Substitutions in a nanobody against a bacterial cyclase

The target was a bacterial cyclase, or possibly one domain of it: MATAIIEHWLEDYDRWLKVYTEHGPARVAAGMAGATVNQDVNDPNHAYVIKKDADLAAFKAFMDNPELKELMQAAGVKDIRVHIIGEGSVHDG

The starting binder was a nanobody, numbered sequentially along its chain: QVQLAESGGGLVQAGGSLRLSCAASGRTSSLILMGWFRQAPGKERDFVAGIRVSDGGAYYADSVKGRFTITRDNYKNTLYLQMDSLKPEDTAVYYCKGMVSLPEEWSWSTVWGQGTLVTVSS

Predicted complex (target, then binder):
Amino acid sequence: MATAIIEHWLEDYDRWLKVYTEHGPARVAAGMAGATVNQDVNDPNHAYVIKKDADLAAFKAFMDNPELKELMQAAGVKDIRVHIIGEGSVHDG
Amino acid sequence: QVQLAESGGGLVQAGGSLRLSCAASGRTSSLILMGWFRQAPGKERDFVAGIRVSDGGAYYADSVKGRFTITRDNYKNTLYLQMDSLKPEDTAVYYCKGMVSLPEEWSWSTVWGQGTLVTVSS
């Protein structure tokens, strides 16, 4: 289990979000439901999709699907950066 | 780094045809998808057609299916858009887009050409 952070740089957030929302059933079917979408506070077209407790095998299968890249391109995604990090811990503060 | 250069735009009457070209140069082995987008005056840039570099699989926006054909010449690193049965609403600046793989897994970036103007007169 890990946290996946997927940075998106977008032509237009609202247009992308419509496509992202319509793609929801595919994310559920792939075990990738429950990610949050978080916009950069200074750039509304820079978004972080954050999936906590990701099963890495399911994440790999989902990200390797060539149809996902085609969908992202058509939805106006300019750039993607993926970060796989461990689960968080809390340290009094 | 990848550079893209479009050509083949111009003025054509409704019902006519044009063929656009996009020459790719530089680190072209990093291209994973290529496509065409268009932007009419006062509108956002819209997807037209795309192609997977690996196997030539093509995909189209509904508005151009059956009228436009995307192809790629692997030897020349050149993307083509054959536009048939052109309509005045196809008038736009057409842009070639490349999806370029990055060293980090599942990460990629976009490169754009400068655009070529297509004007379809009624």
């Amino acid at each position: 289990m890990a946290t996946a952070i997927i940075e998106h740089w977008l032509e237009d957030y609202d247009r992308w979000l419509k496509v992202y929302t319509e793609h929801g059933p595919a994310r559920v079917a792939a075990g990738m439901a429950g990610a949050t979408v978080n916009q950069d506070v200074n750039d509304p077209n820079h978004a972080y999709v954050i999936k906590k407790d990701a099963d890495l095998a399911a994440f790999k299968a989902f990200m390797d699907n060539p149809e996902l890249k085609e969908l992202m391109q058509a939805a106006g995604v300019k750039d993607i950066r993926v970060h796989i990090i461990g689960e968080g811990s809390v340290h009094d503060g | 780094q990848v550079q893209l250069a479009e050509s083949g735009g111009g003025l054509v009457q409704a019902g006519g045809s044009l063929r656009l070209s996009c020459a790719a140069s530089g680190r072209t082995s990093s291209l994973i998808l290529m496509g065409w987008f268009r932007q009419a005056p006062g509108k956002e840039r819209d997807f037209v057609a795309g192609i997977r570099v690996s196997d030539g699989g093509a995909y189209y926006a509904d508005s151009v299916k059956g009228r436009f054909t995307i192809t790629r010449d692997n030897y020349k690193n050149t993307l083509y858009l054959q536009m048939d049965s052109l309509k005045p609403e196809d008038t736009a600046v057409y842009y070639c887009k490349g999806m370029v793989s990055l060293p980090e897994e599942w990460s990629w970036s976009t490169v754009w050409g400068q655009g070529t103007l297509v004007t379809v007169s009624s």

Every structure here was computed, and every statement about binding is a prediction from those models, not a measurement.

The first variant combined Y59G and S107H. Binder Y59, in CDR2, lay against target E70 and hydrogen-bonded to Q73, while binder S107, in CDR3, touched target R81 and hydrogen-bonded to the backbone of V82. The model suggested that the pair left affinity far lower than before. No reliable placement of the binder emerged, perhaps owing to the lost ring, the bulkier histidine, or both.

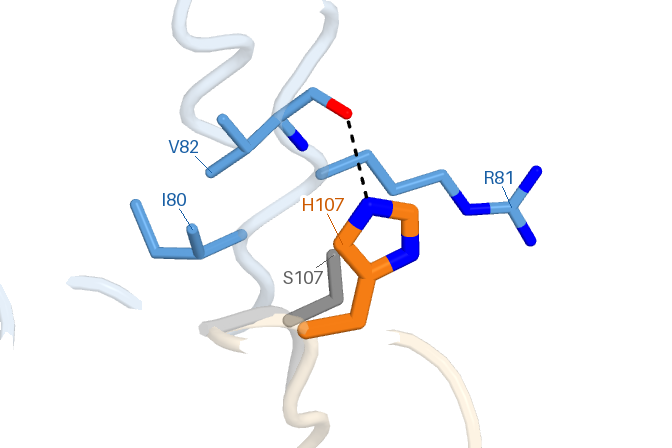
S107H beside target I80, R81 and V82, with the old side chain gray, the new one orange and the target's residues blue. Dashes in these pictures mark polar contacts in a single prediction; the text goes by what most predictions agree on, which may be fewer bonds.

L33E and S109H were also made in the starting design. Binder L33, in CDR1, rested on the target's helical K69, E70 and Q73; S109, in CDR3, only grazed target K78, D79 and R81. Predicted binding improved, and this variant became the running best. E33 touched only target K69, H109 settled against target D79, and binder K97 gained a hydrogen bond to target Q73. An acid near a lysine and a fuller contact at 109 were both plausible benefits, but their effects could not be separated.

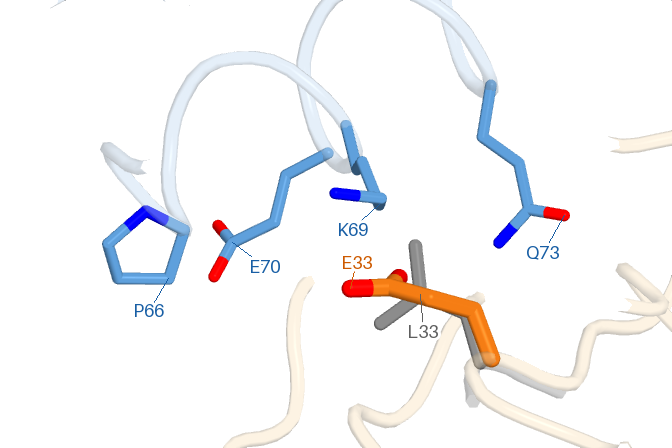
L33E beside target P66, K69, E70 and Q73.

G50N added a side chain to a CDR2 glycine that just brushed target Q73. Its computed effect was to reduce binding. The asparagine came no more fully into contact, while binder F37 and F47 lost touch with target Q73, and binder E33 with target K69. The added bulk may have nudged this face away from the helix.

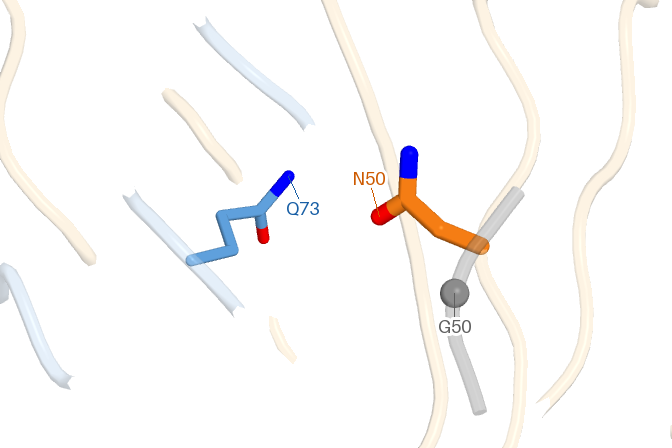
G50N beside target Q73.

Y59A and W106F altered two aromatic residues. Binder Y59 met target E70 and Q73, while W106, in CDR3, nestled among target F59, K60, M63 and V82 and hydrogen-bonded to D64. The mutant was expected to bind far less avidly than the running best. The binder shifted, leaving F106 against target L56, K60 and I84, and A59 scarcely reaching target L71 and A74. Shrinking two hydrogen-bonding side chains probably removed supports for the earlier orientation.

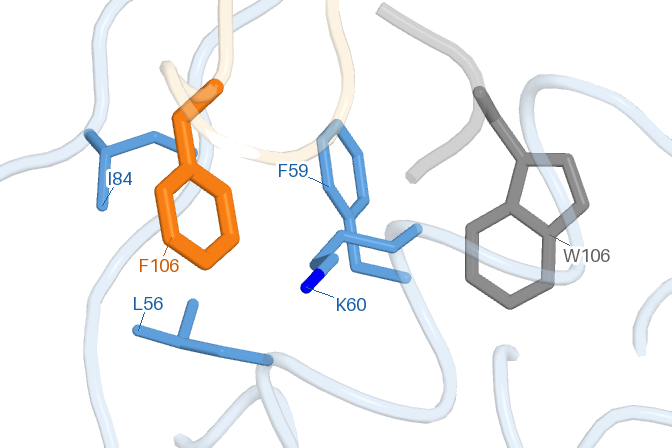
W106F beside target L56, F59, K60 and I84, with the old binder overlaid on the new pose.

K97Y and E105D both fell in CDR3. Binder K97 hydrogen-bonded to target Q73 and the backbone of V77; binder E105 formed a salt bridge with target K60 but also lay near the acidic D64. For this variant, predicted binding deteriorated sharply, and the model found no dependable complex. Tyrosine may have been unable to reproduce the lysine's bonds, although the shorter acid could also have contributed.

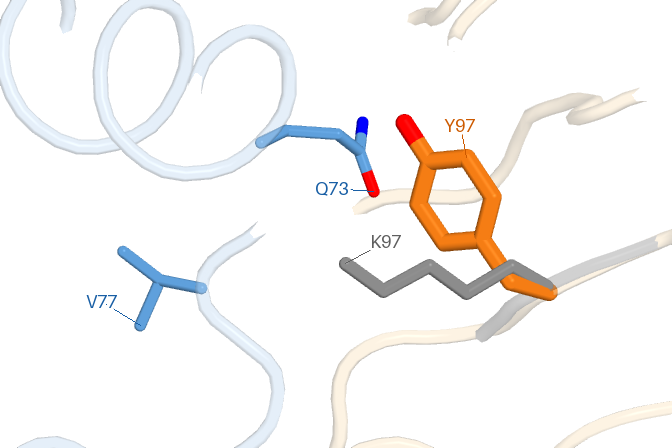
K97Y, overlaid on the earlier pose, beside target Q73 and V77.

H109D replaced the binder histidine that leaned on target D79. The model put affinity far below that of the running best and could not position the binder with confidence. The likely cause was repulsion between the new carboxylate and that of D79.

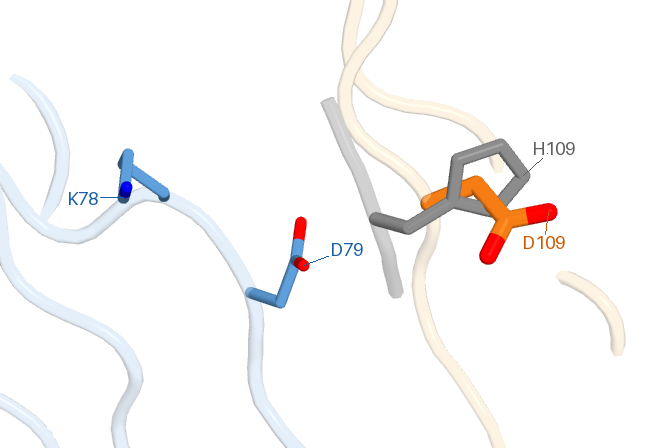
H109D, overlaid on the earlier pose, beside target K78 and D79.

M99Q was paired with W108F, both in CDR3. Binder M99 touched target K69 and Q73. Binder W108 spread across target M72 and V77 through I80, with a main-chain hydrogen bond to I80. Modelled binding worsened greatly, leaving no trustworthy contacts to inspect. A phenyl ring may have covered too little of the surface under the indole, and glutamine may have been a poor substitute for nonpolar methionine.

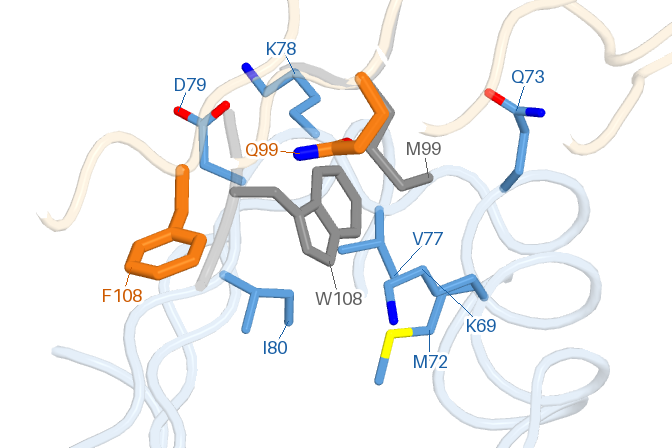
W108F and M99Q, overlaid on the earlier pose, beside target K69, M72, Q73 and V77 through I80.

L102T and H109S changed the CDR3 residues lying against target R81 and D79, respectively, the latter back to its original serine. Their predicted effect was to reduce binding. T102 made no lasting contact, S109 only skimmed target K78 and D79, and binder T110 lost its main-chain hydrogen bond with target K78. The smaller side chains probably held the loop less snugly against the target strand.

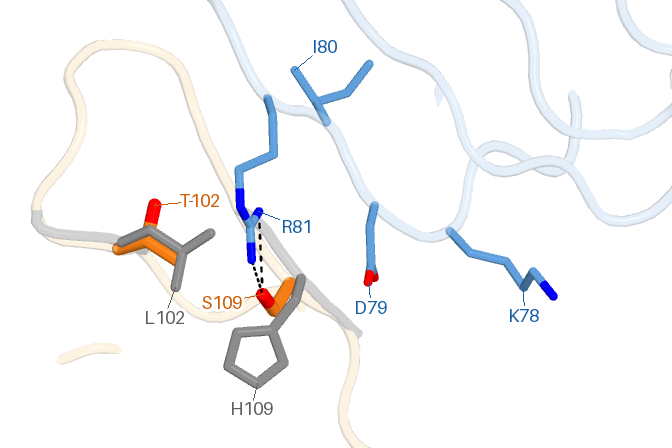
H109S and L102T beside target K78, D79, I80 and R81.

L102G and S107Y replaced two binder residues that touched target R81, the serine also bonding to the backbone of target V82. The mutant was expected to bind much less avidly than the running best. No convincing bound arrangement was found. Glycine removed a packing side chain and tyrosine may have crowded the strand, so either could have been responsible.

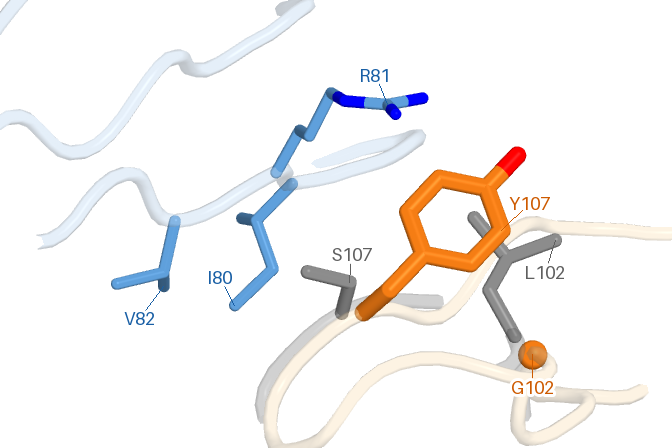
S107Y and L102G beside target I80, R81 and V82.

L102I and S107T placed beta-branched residues at the same two binder positions next to target R81. Predicted binding again deteriorated severely, without a settled pose. Both substitutions largely preserved chemical character, which suggested that shape close to the backbone mattered at one or both sites.

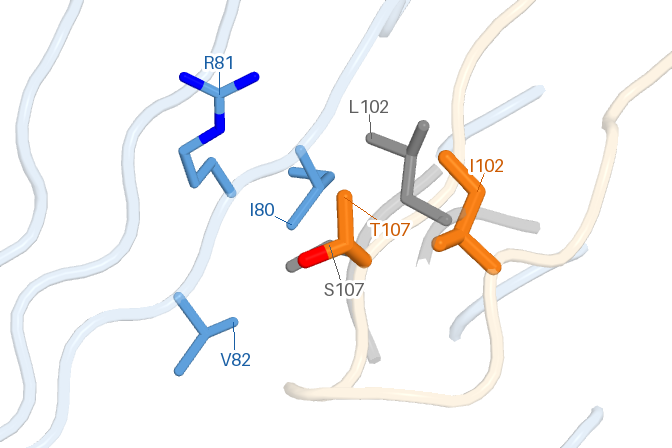
S107T and L102I beside target I80, R81 and V82.

Y59I changed only the binder tyrosine that lay on target E70 and hydrogen-bonded to Q73. The model suggested that it left affinity far lower than before. Isoleucine made no persistent contact, and although binder E33 gained a hydrogen bond to target Q73, it left K69, while binder F37 and F47 parted from Q73. The tyrosine's reach and hydroxyl apparently helped seat this whole face.

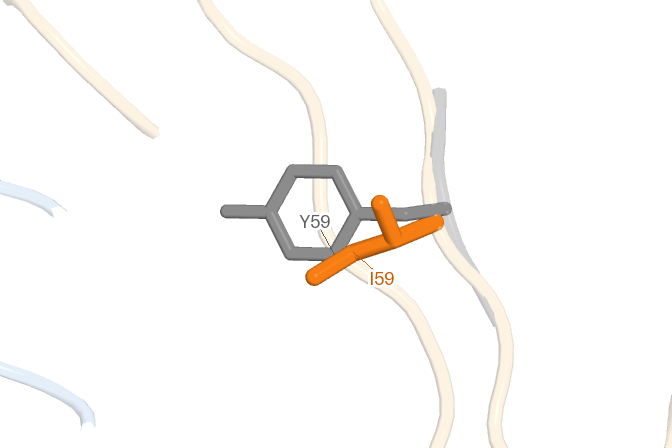
Y59I, with the old binder overlaid on the new pose and no target residue near enough to draw.

S107Y was then made alone, at the binder serine adjoining target R81 and V82. Computed binding worsened drastically, and the binder had no well-defined position. The tyrosine was thus sufficient for a large loss even with binder L102 intact, probably because a ring could not fit so near the target backbone.

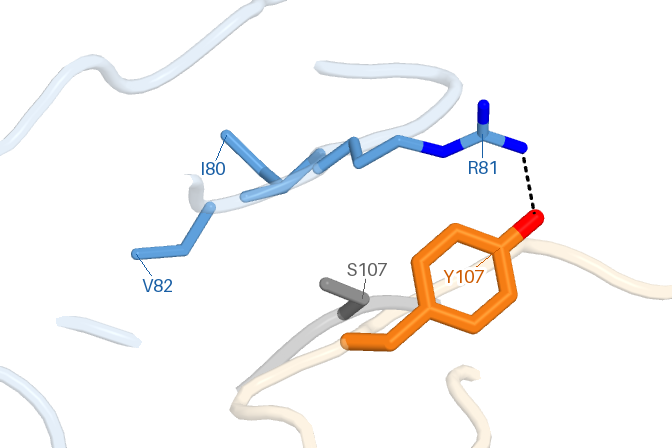
S107Y beside target I80, R81 and V82.

G35E introduced an acid at a CDR1 glycine that had no regular contact with the target. Its modelled effect was to reduce binding greatly. With no credible complex, contacts could not explain the result. Glutamate may have crowded its neighbours in the binder or brought negative charge too near target E70.

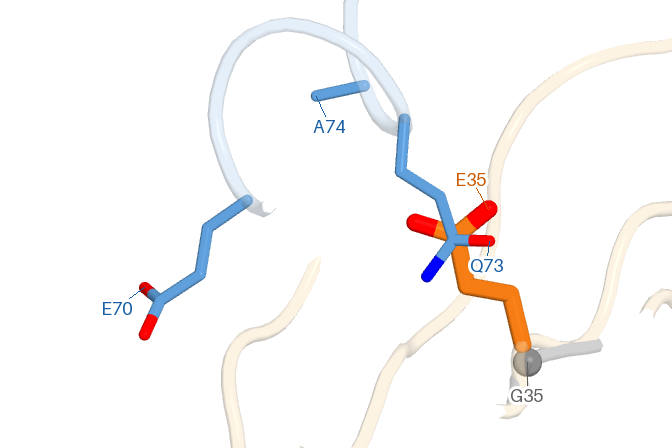
G35E, overlaid on the earlier pose, beside target E70, Q73 and A74.

G35D put a shorter acid at that site, together with W108G at the binder tryptophan covering target M72 and V77 through I80. The mutant was predicted to bind far less avidly than the running best and could not be reliably placed. Losing the indole presumably left a gap, though the acid at 35 might have sufficed alone.

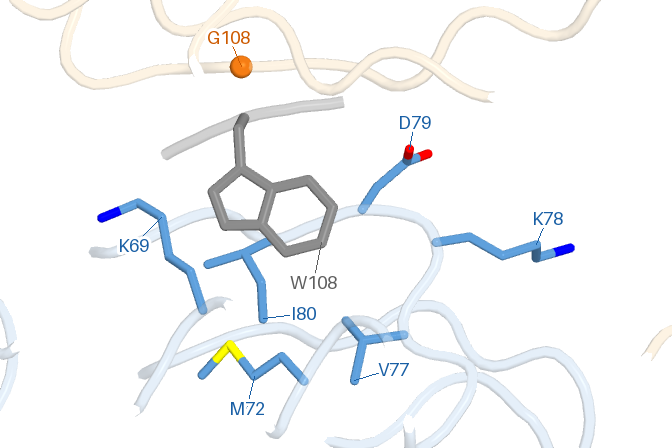
W108G, overlaid on the earlier pose, beside target K69, M72 and V77 through I80.

M99E and W106V replaced the binder methionine beside target K69 and Q73 and the tryptophan against target F59, K60, M63 and V82. For this variant, expected binding deteriorated steeply, and the geometry remained uncertain. Valine probably could not fill the tryptophan's place, and any attraction between the new glutamate and target K69 failed to compensate.

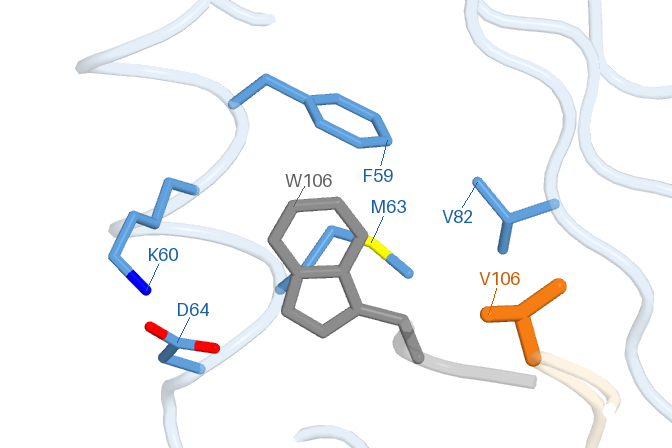
W106V, overlaid on the earlier pose, beside target F59, K60, M63, D64 and V82.

L31I was combined with E105P. Binder L31, in CDR1, had no sustained target contact, whereas binder E105 paired with target K60 close to D64. Predicted binding improved, and both substitutions joined L33E and S109H in the running best. I31 remained out of contact, and P105 only grazed target V82. The salt bridge was evidently dispensable. Proline may have relieved repulsion from D64 or stiffened the loop, but an indirect contribution from I31 could not be excluded.

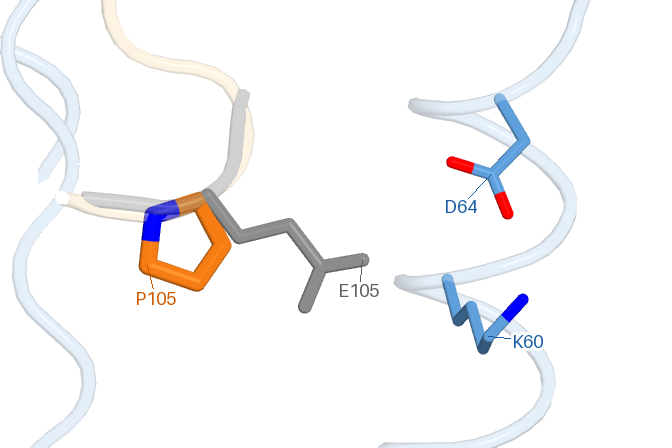
E105P beside target K60 and D64.

S107V exchanged the binder serine that touched target R81 and hydrogen-bonded to the backbone of V82. The model suggested much lower affinity than before and offered no secure pose. Valine lacked the hydroxyl and added a branch; together with the histidine, tyrosine and threonine variants, this pointed to a site that needed smallness as well as hydrogen bonding.

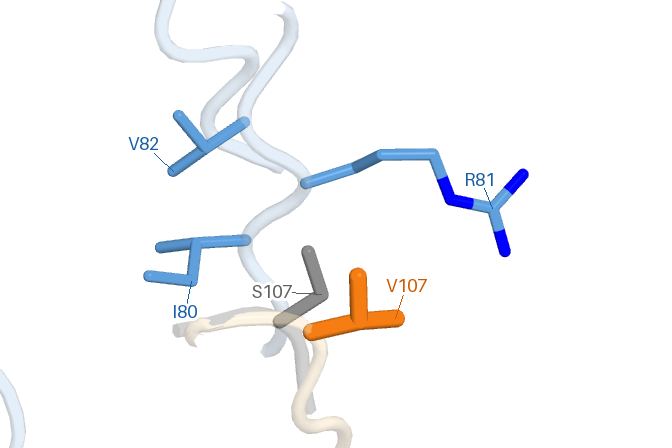
S107V beside target I80, R81 and V82.

K97N came with E104W. Binder K97 bonded to target Q73 and the backbone of V77, while E104, also in CDR3, made no stable target contact. Computed binding worsened markedly, with no clear docking arrangement. Asparagine was probably too short to span the lysine's partners, although the new tryptophan might also have disturbed the loop.

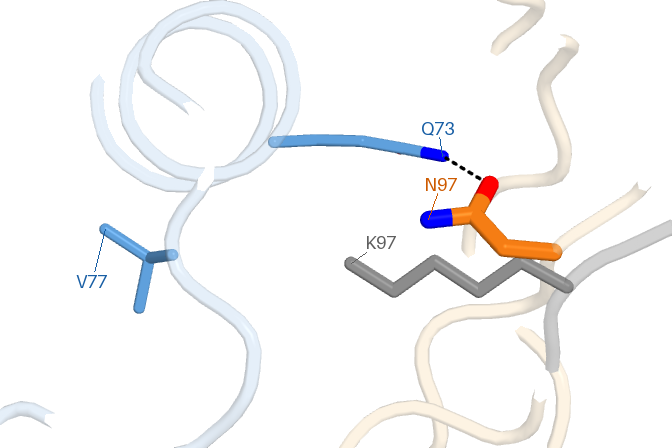
K97N beside target Q73 and V77.

T110S removed a methyl group from a CDR3 threonine that lay against target K78, hydrogen-bonded to its backbone through both main chain and side chain, and made a backbone hydrogen bond to target D79. Its predicted effect was to boost binding, and it was carried forward. Serine kept all those interactions, while binder K97 lost its packing against target Q73 but kept the hydrogen bond. The contacts did not explain the gain.

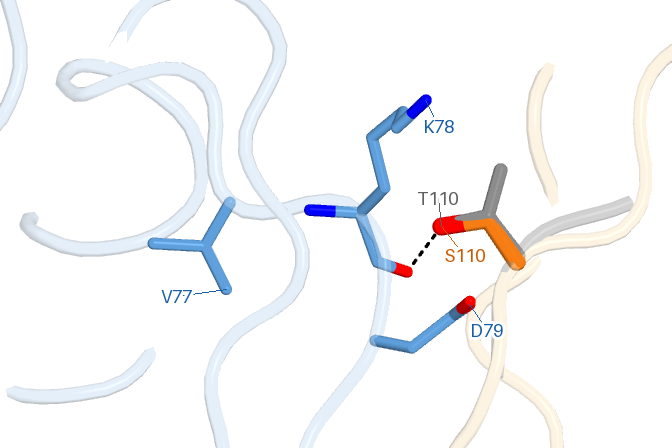
T110S beside target V77, K78 and D79.

The best design overall carried L31I, L33E, E105P, S109H and T110S. It had a confidently modelled interface and was predicted to bind far better than the starting nanobody.

Its sequence was: QVQLAESGGGLVQAGGSLRLSCAASGRTSSIIEMGWFRQAPGKERDFVAGIRVSDGGAYYADSVKGRFTITRDNYKNTLYLQMDSLKPEDTAVYYCKGMVSLPEPWSWHSVWGQGTLVTVSS

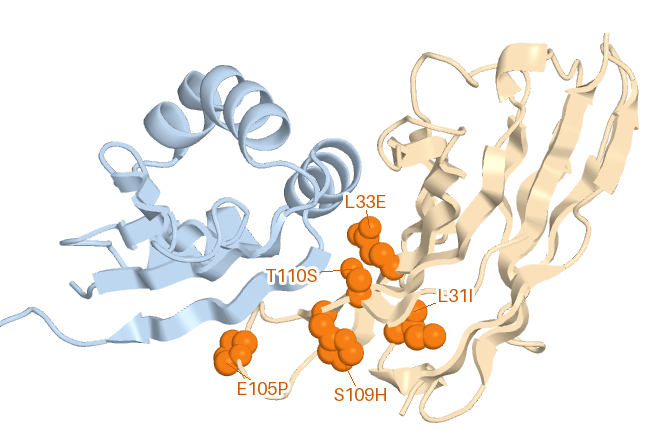
The whole final complex, with the target pale blue, the binder pale orange and the side chains that differ from the start as orange spheres.

The predictions favored a binder whose CDR3 ran closely along the target strand from K78 to V82, secured by backbone hydrogen bonds. Binder W106 covered the patch around target F59 and M63, and binder W108 the patch around target M72 and I80. Smaller residues at either site fared badly, though always alongside another substitution. Between them, binder position 107 favored serine over every larger residue tried. Position 109 accepted histidine against target D79 but not aspartate, and position 110 did better with serine than threonine. Leucine at 102 was worth keeping against target R81, on the evidence of paired substitutions, whereas 105 could trade its salt bridge for proline.

Against the target helix bearing K69, E70 and Q73, the predictions favored a tyrosine at binder position 59. They also favored keeping the long side chains of binder K97 and M99, neither of which was changed alone, and accepted glutamate at 33. Binder F37, F47 and R52 met this helix too, and binder residues 44 to 46 formed salt bridges with target E11 and R15, but none of these was varied. The changes to avoid, by these models, were adding an acid at binder position 35 or 109, adding bulk at 50 or 107, and trimming the large aromatic side chains that spanned the interface.